A proline sits near the end of a short helix on the surface of bacterial phosphoheptose isomerase, our target. With a neighboring leucine, it forms a small nonpolar patch in a landscape of lysines, and our binder, a minibinder of 65 residues, lays two helices across it. Every structure and binding effect here is a computational prediction, with no experimental measurement behind it.

Here is the target: MENKIKKILLESAKLSATLANDPKVSRVIGKITQDIVKSLRNGGKVIVFGNGGSAADSQHFACELIGRFKRQRRSIPAIALTTNAATLTAIANDYNFNAIFSRQVCGLGKRGDVAIGISTSGNSQNVLEAIKKANKLKLVTVGITGKSGGKLKPLCKHALCVPSSDVPRIQELHAIAIHVIAELVEEFCQ

And here is the starting binder: SLEDMTPEERREYRLLDIRFALEDYRDFMKEHGGETGEEALEFNREAIEFNLLKIEKAIEDFLAI

Predicted starting complex, target first:
Amino acid sequence: MENKIKKILLESAKLSATLANDPKVSRVIGKITQDIVKSLRNGGKVIVFGNGGSAADSQHFACELIGRFKRQRRSIPAIALTTNAATLTAIANDYNFNAIFSRQVCGLGKRGDVAIGISTSGNSQNVLEAIKKANKLKLVTVGITGKSGGKLKPLCKHALCVPSSDVPRIQELHAIAIHVIAELVEEFCQ
Amino acid sequence: SLEDMTPEERREYRLLDIRFALEDYRDFMKEHGGETGEEALEFNREAIEFNLLKIEKAIEDFLAI
Repeated sequence: MENKIKKILLESAKLSATLANDPKVSRVIGKITQDIVKSLRNGGKVIVFGNGGSAADSQHFACELIGRFKRQRRSIPAIALTTNAATLTAIANDYNFNAIFSRQVCGLGKRGDVAIGISTSGNSQNVLEAIKKANKLKLVTVGITGKSGGKLKPLCKHALCVPSSDVPRIQELHAIAIHVIAELVEEFCQ
Repeated sequence: SLEDMTPEERREYRLLDIRFALEDYRDFMKEHGGETGEEALEFNREAIEFNLLKIEKAIEDFLAI
């Protein structure tokens, strides 16, 4: 048992080191940060969404921006599309489950806002539909996903791909990436 | 940042944008380009157009140096 626990923890650490040493990863995170800061300076907001553990990540990221991360500063406009159960169930019931995020993007998204879709597989249909809608509405599109990027990667302006196929490990690195982005956005947004 | 770079460093930075956009397109075609069926063709049509625009933008940014 203890050797298995250590192996699991070390796997997460190895993935973090892999990301840190990949200049494409640092470049993508930098571009995501720059586009968020640019959007905020132009009066835009961050819209973030995903399913299950990625719904939790979406809420976590929005919280770090609306609240604060490390700095005392003005609240940063961000909304996770995963929190209003009435909206989610109404859209799923009256339309379909694949529309639960895209319909919210349609109602809440404005040109120049940043839409962030989080999907460990990159193939979650409700995330893909929301990103397609965001592209049509001229939002900046960001994907946060796993090794292959799935269908999400080629539909987004920026895509961060954690080099793993193991969902829990991907989500651990997504949490790290969200914190990195929040720290940088908070630093450069005044 | 770009403002802190020499002209050569900015050129290299923008060349990497082009290289990564091309790599992304190649990866997309390897993963999805052979898929058939009405849904797959519609997805591919959308993704191809979006990725070609990304490559064009990267080239435009390089040429603007």

That proline is the target's Pro154, and the leucine is Leu155. The binder's first helix runs from the target's Lys24, Arg27 and Lys31 toward Lys153 and Pro154, while its second covers Leu155 and Cys156. Mutations are always in the binder, and the residues they contact belong to the target. Each new design is compared with the working design, the best one so far.

We begin with Phe28 to Arg. The phenylalanine rests against Pro154. Predicted affinity falls sharply, and the calculation cannot place the binder with confidence. The likely problem is twofold: the proline loses a flat, nonpolar partner, and a positive charge arrives among the target's lysines.

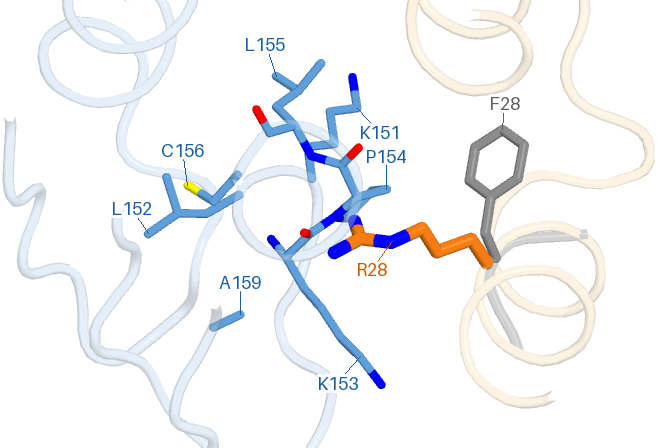
Phe28 to Arg, overlaid on the earlier pose near Lys153, Pro154 and Leu155, with the old side chain gray, the new one orange and target residues blue. Throughout, dashed lines are the polar contacts of just the one model drawn; some don't hold up in repeat predictions, and the text doesn't count them.

The next design pairs Asp27 to Tyr with Ala47 to Tyr. The aspartate forms a salt bridge with Lys153, and the alanine just grazes Pro154 and Leu155. The pair is strongly disfavored by the calculation, and no reliable pose emerges. A lost charge pair could be responsible, as could a large ring forced into a methyl group's space.

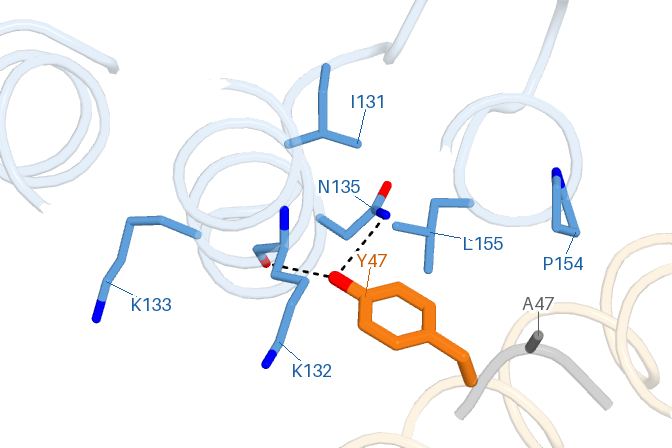
Ala47 to Tyr, near the target's Lys132, Asn135, Pro154 and Leu155.

Now consider Tyr13 to Asp, Phe43 to Leu and Phe50 to Ala. Tyr13 lies against Arg27, with a backbone hydrogen bond between them. Phe43 covers Lys151, Pro154 and Leu155, and Phe50 touches Asn135, Leu155, Cys156 and Lys157. This design ranks far lower, with no dependable binding arrangement. Removing these rings together probably strips away too much packing, though we cannot apportion the blame.

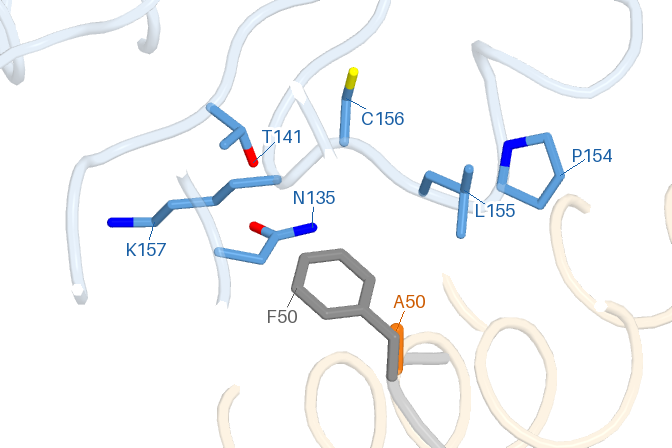
Phe50 to Ala, overlaid on the earlier pose beside Asn135, Leu155, Cys156 and Lys157.

What about Phe50 to Val alone, replacing that same ring over Asn135 and Leu155 through Lys157? Predicted affinity rises, and this becomes the working design. Valine keeps contact with Leu155 and Cys156. Elsewhere, the binder's His32 loses a hydrogen bond to the Gly150 backbone, and its Glu46 loses a salt bridge to Lys132. The shrinking set of contacts does not explain the gain; perhaps a compact side chain lets the helix settle more comfortably.

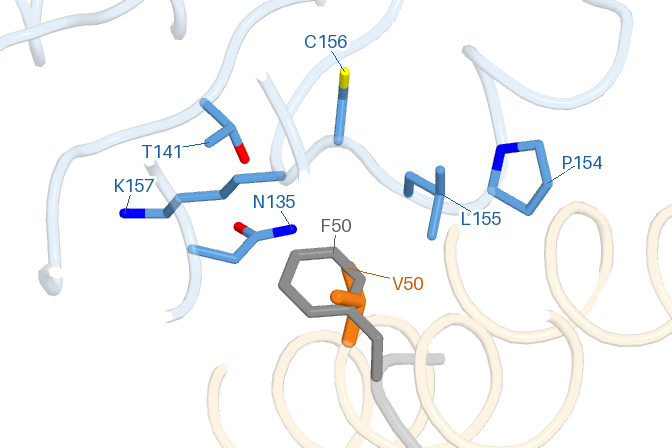
Phe50 to Val, beside the target's Asn135, Leu155, Cys156 and Lys157.

On that background we try Leu16 to Ile, Phe20 to Val and Asp24 to Glu. Leu16 brushes Arg27, Phe20 lies against Lys24 and Arg27, and Asp24 pairs with Lys24 and Lys153. The combination is predicted to impair binding. Ile16 packs against Arg27, and the binder's Lys54 gains a hydrogen bond to the Lys157 backbone, but neither Val20 nor Glu24 keeps a stable contact, and Asp27 loses its bridge to Lys153. Valine may be too short to reach, while glutamate may put the same charge in a less useful place.

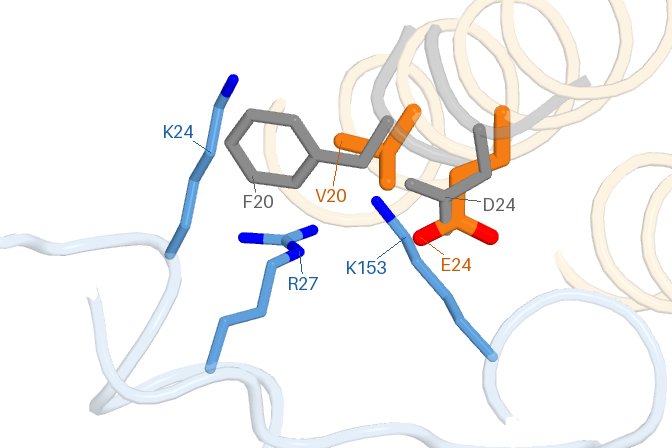
Phe20 to Val and Asp24 to Glu, facing the target's Lys24, Arg27 and Lys153.

Phe43 to Tyr adds a hydroxyl to the ring covering Lys151, Pro154 and Leu155. It is predicted to be harmless, with no real gain, so we keep phenylalanine. The tyrosine hydrogen-bonds to the Lys151 backbone and still packs against Lys151 and Leu155, but contact with Pro154 goes, as does the bridge from Asp27 to Lys153. These changes plausibly cancel.

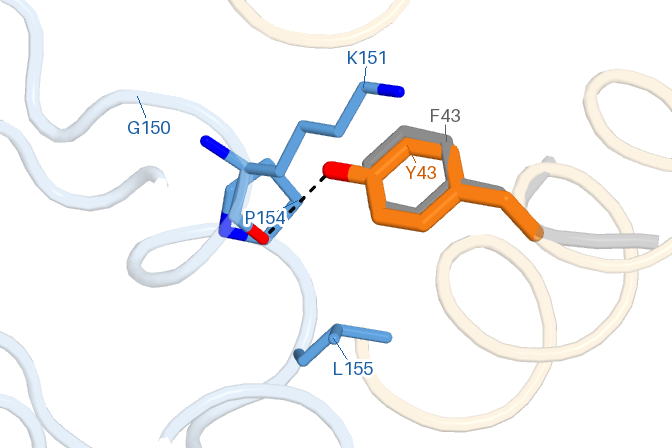
Phe43 to Tyr, beside the target's Gly150, Lys151, Pro154 and Leu155.

Next come Leu16 to Asp, Phe28 to Pro and Ala47 to Arg. The leucine lightly touches Arg27, while Phe28 and Ala47 both sit against Pro154. The calculation strongly disfavors this design and finds no convincing pose. Proline tends to disrupt a helix, and arginine brings bulk and positive charge to a snug nonpolar spot. Either might be enough.

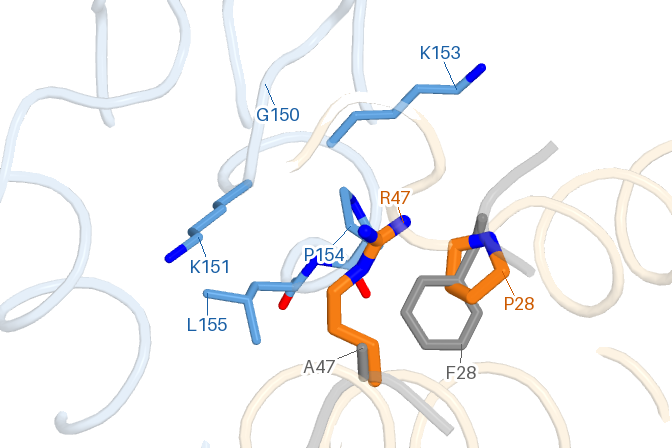
Ala47 to Arg and Phe28 to Pro, overlaid on the earlier pose around Lys151, Pro154 and Leu155.

Another design combines Leu16 to Glu, Asp24 to Gln and His32 to Leu. Leu16 skims Arg27, Asp24 bridges Lys24 and Lys153, and His32 now only grazes Gly150, Lys151 and Pro154. Predicted affinity falls steeply, and the binder's placement becomes uncertain. Neutralizing Asp24 is a natural suspect, since glutamine cannot form salt bridges, but the other mutations may contribute.

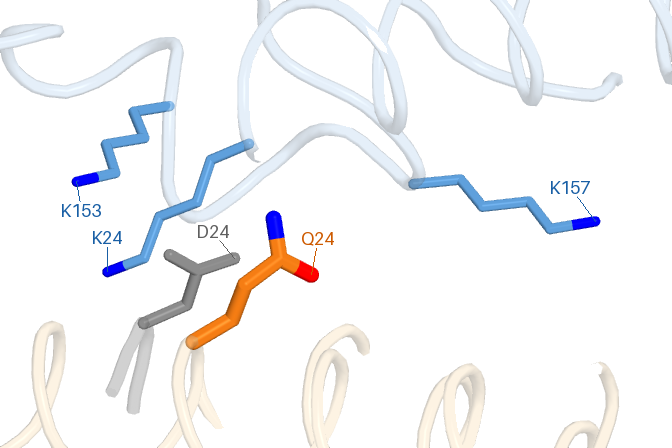
Asp24 to Gln, near the target's Lys24, Lys153 and Lys157.

Now take Phe20 to Tyr with Asn44 to Lys. Phe20 rests on Lys24 and Arg27, and Asn44 has no lasting target contact. This design ranks higher, and we carry both mutations forward. Tyr20 keeps the same packing partners, Lys44 makes no stable contact, and Asp24 loses its bridge to Lys24. The contacts offer no clear explanation. Tyrosine may suit a partly exposed, charged surface, or lysine may stabilize the binder's helix.

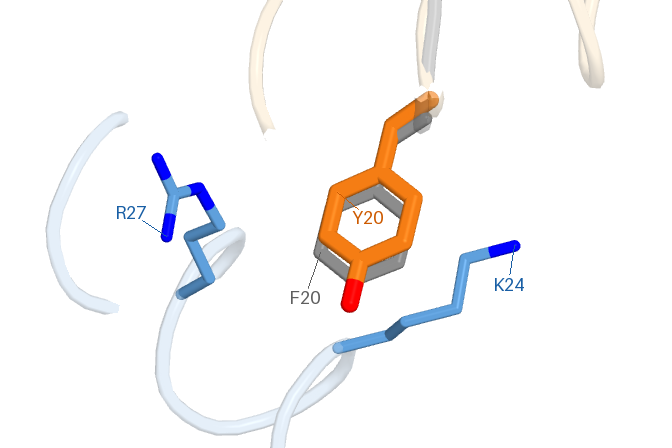
Phe20 to Tyr, against the target's Lys24 and Arg27.

We turn to Asp17 to Tyr and His32 to Tyr. Asp17 forms salt bridges with Arg27 and Lys31, while His32 sits at the fringe of Gly150, Lys151 and Pro154. Together they are predicted to be very harmful. Yet Tyr32 hydrogen-bonds to the backbones of Gly150 and Lys151 and packs against Lys151, and Asp24 regains its bridge to Lys24. Tyr17 merely leans on Lys31, which suggests that losing the aspartate's charge pairs outweighs the additions.

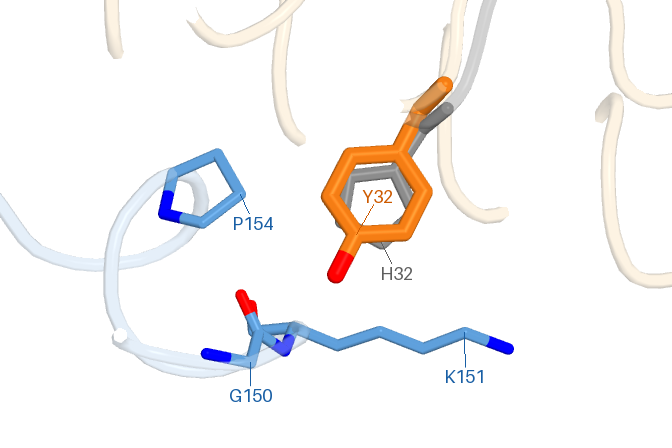
His32 to Tyr, beside the target's Gly150, Lys151 and Pro154.

The following design has Tyr13 to Glu, Glu39 to Tyr and Phe43 to Trp. Tyr13 lies along Arg27, Glu39 hardly reaches Gln125, and Phe43 covers Lys151, Pro154 and Leu155. It ranks lower. Glu13 keeps the backbone hydrogen bond and forms a salt bridge with Arg27. Tyr39 packs against Gln125 and hydrogen-bonds to it and Glu129. Trp43 retains the old partners and adds a hydrogen bond to the Lys151 backbone. However, Tyr13's packing is gone and the binder's Val50 leaves Cys156. Larger rings may shift the second helix, though the contacts do not settle the cause.

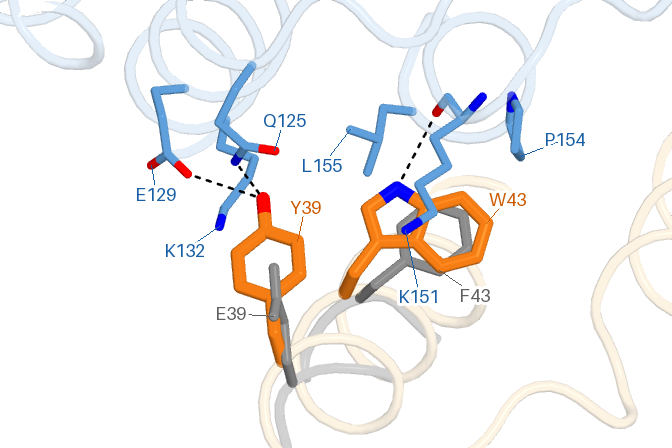
Phe43 to Trp and Glu39 to Tyr, near the target's Gln125, Glu129, Lys151, Pro154 and Leu155.

Consider Asp17 to Arg with Asp27 to Glu. Asp17 pairs with Arg27 and Lys31, whereas Asp27 by now makes only slight contact with Lys153. Predicted affinity falls a long way, and no trustworthy pose remains. Reversing the charge at position 17 probably turns attraction into repulsion. Both designs that replace Asp17 fare badly, although each carries another mutation.

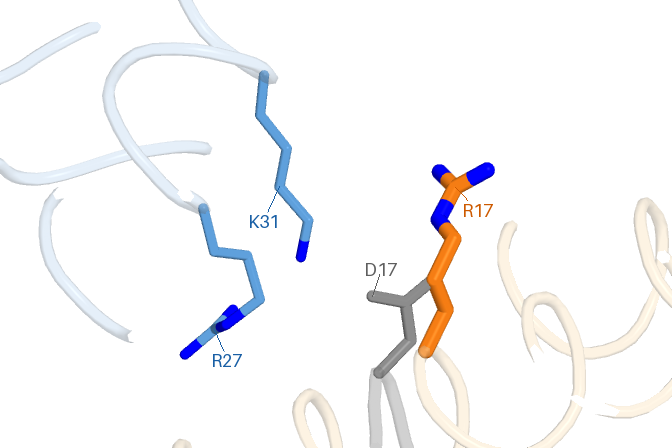
Asp17 to Arg, facing the target's Arg27 and Lys31.

Then we have Leu16 to Ile, Glu35 to Asp and Asn51 to Ile. Leu16 brushes Arg27, Glu35 in the binder's loop grazes Lys151, and Asn51 hydrogen-bonds to the Pro154 backbone. Predicted affinity is essentially unchanged, so the working design stays. Ile16 packs against Arg27 and Lys54 gains a hydrogen bond to the Lys157 backbone, while Asp35 loses touch and Ile51 only skims Pro154. Asn51's hydrogen bond appears dispensable, at least with these compensations.

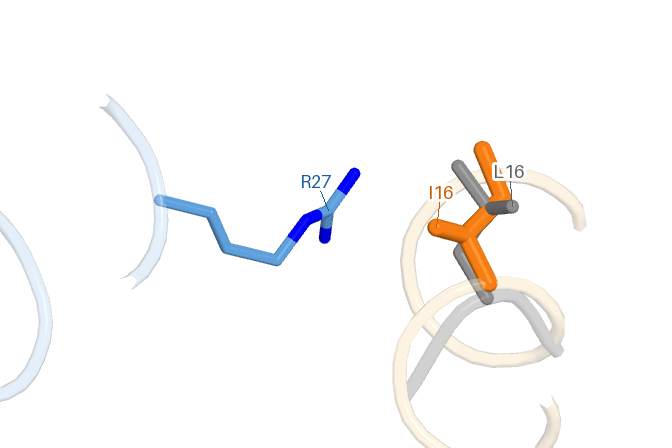
Leu16 to Ile, beside the target's Arg27.

Phe43 to Ala, on its own, trims the ring over Lys151, Pro154 and Leu155 to a methyl group. It is predicted to impair binding severely, leaving the binder without a well-defined position. Since tyrosine is tolerated here, the likely requirement is a broad side chain that covers the patch, which alanine cannot supply.

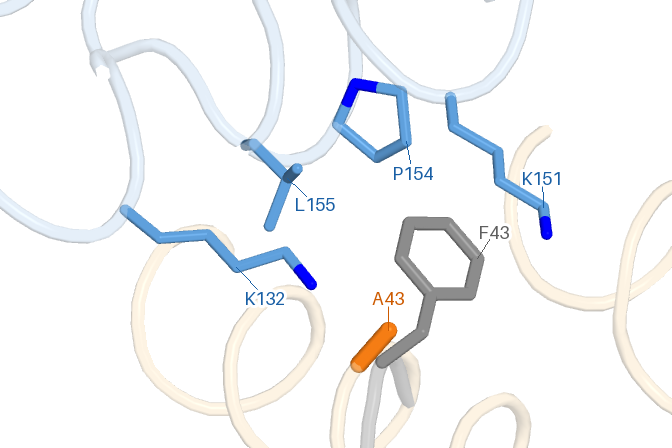
Phe43 to Ala, overlaid on the earlier pose near Lys132, Lys151, Pro154 and Leu155.

Now we combine Leu16 to Gln, His32 to Phe and Lys57 to Glu. Leu16 barely reaches Arg27, His32 skirts Gly150, Lys151 and Pro154, and Lys57 has no persistent target contact. The set is favored by the calculation and becomes the working design. Gln16 packs against Arg27, Phe32 packs against Gly150 and Lys151, and Glu57 forms a salt bridge with Lys157. Asp24 also recovers its bridge to Lys24. Closer packing and better-matched charge probably help, but no single mutation can claim the credit.

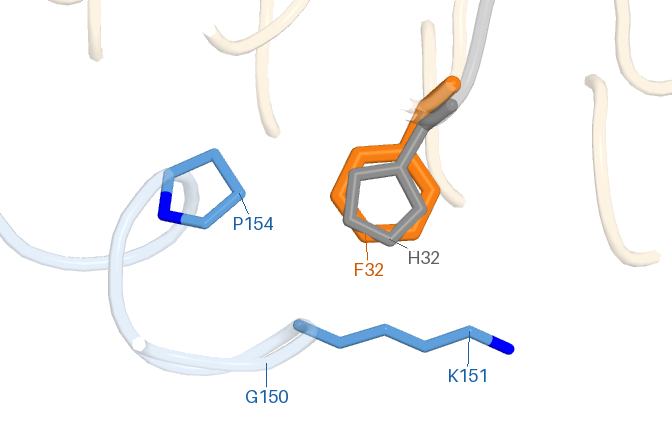
His32 to Phe, beside the target's Gly150, Lys151 and Pro154.

That design is the best overall. It carries Phe50 to Val, Phe20 to Tyr, Asn44 to Lys, Leu16 to Gln, His32 to Phe and Lys57 to Glu, and it ranks far higher than the start, with a confidently predicted interface.

Its sequence is: SLEDMTPEERREYRLQDIRYALEDYRDFMKEFGGETGEEALEFKREAIEVNLLKIEEAIEDFLAI

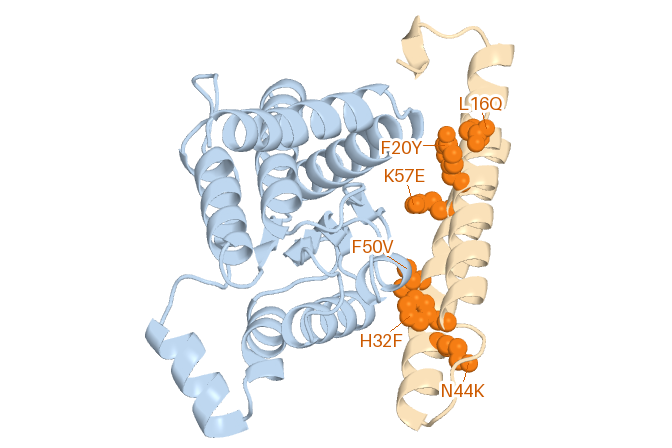
The whole final complex, with the target pale blue, the binder pale orange and side chains that differ from the start as orange spheres.

So what does this target want? The predictions favor aromatic cover around its Pro154 and Leu155, from the binder's Phe28 and from Phe or Tyr at position 43. Beside those rings, they favor compact valine at 50 and, less certainly, alanine at 47. These core positions have the clearest evidence, since 28, 43 and 50 were each mutated alone.

Around that core, the combined mutations suggest acids facing the target's positive charges: Asp17 toward Arg27 and Lys31, Asp24 toward Lys24 and Lys153, and Glu57 toward Lys157. The preferred design also lays Tyr13, Gln16 and Tyr20 along Arg27, and Phe32 against Gly150 and Lys151. The predictions argue against positive charge at 17 or 28, bulk at 47, proline within the first helix, and shrinking the ring at 43. They also caution against trading established salt bridges or packing for extra hydrogen bonds.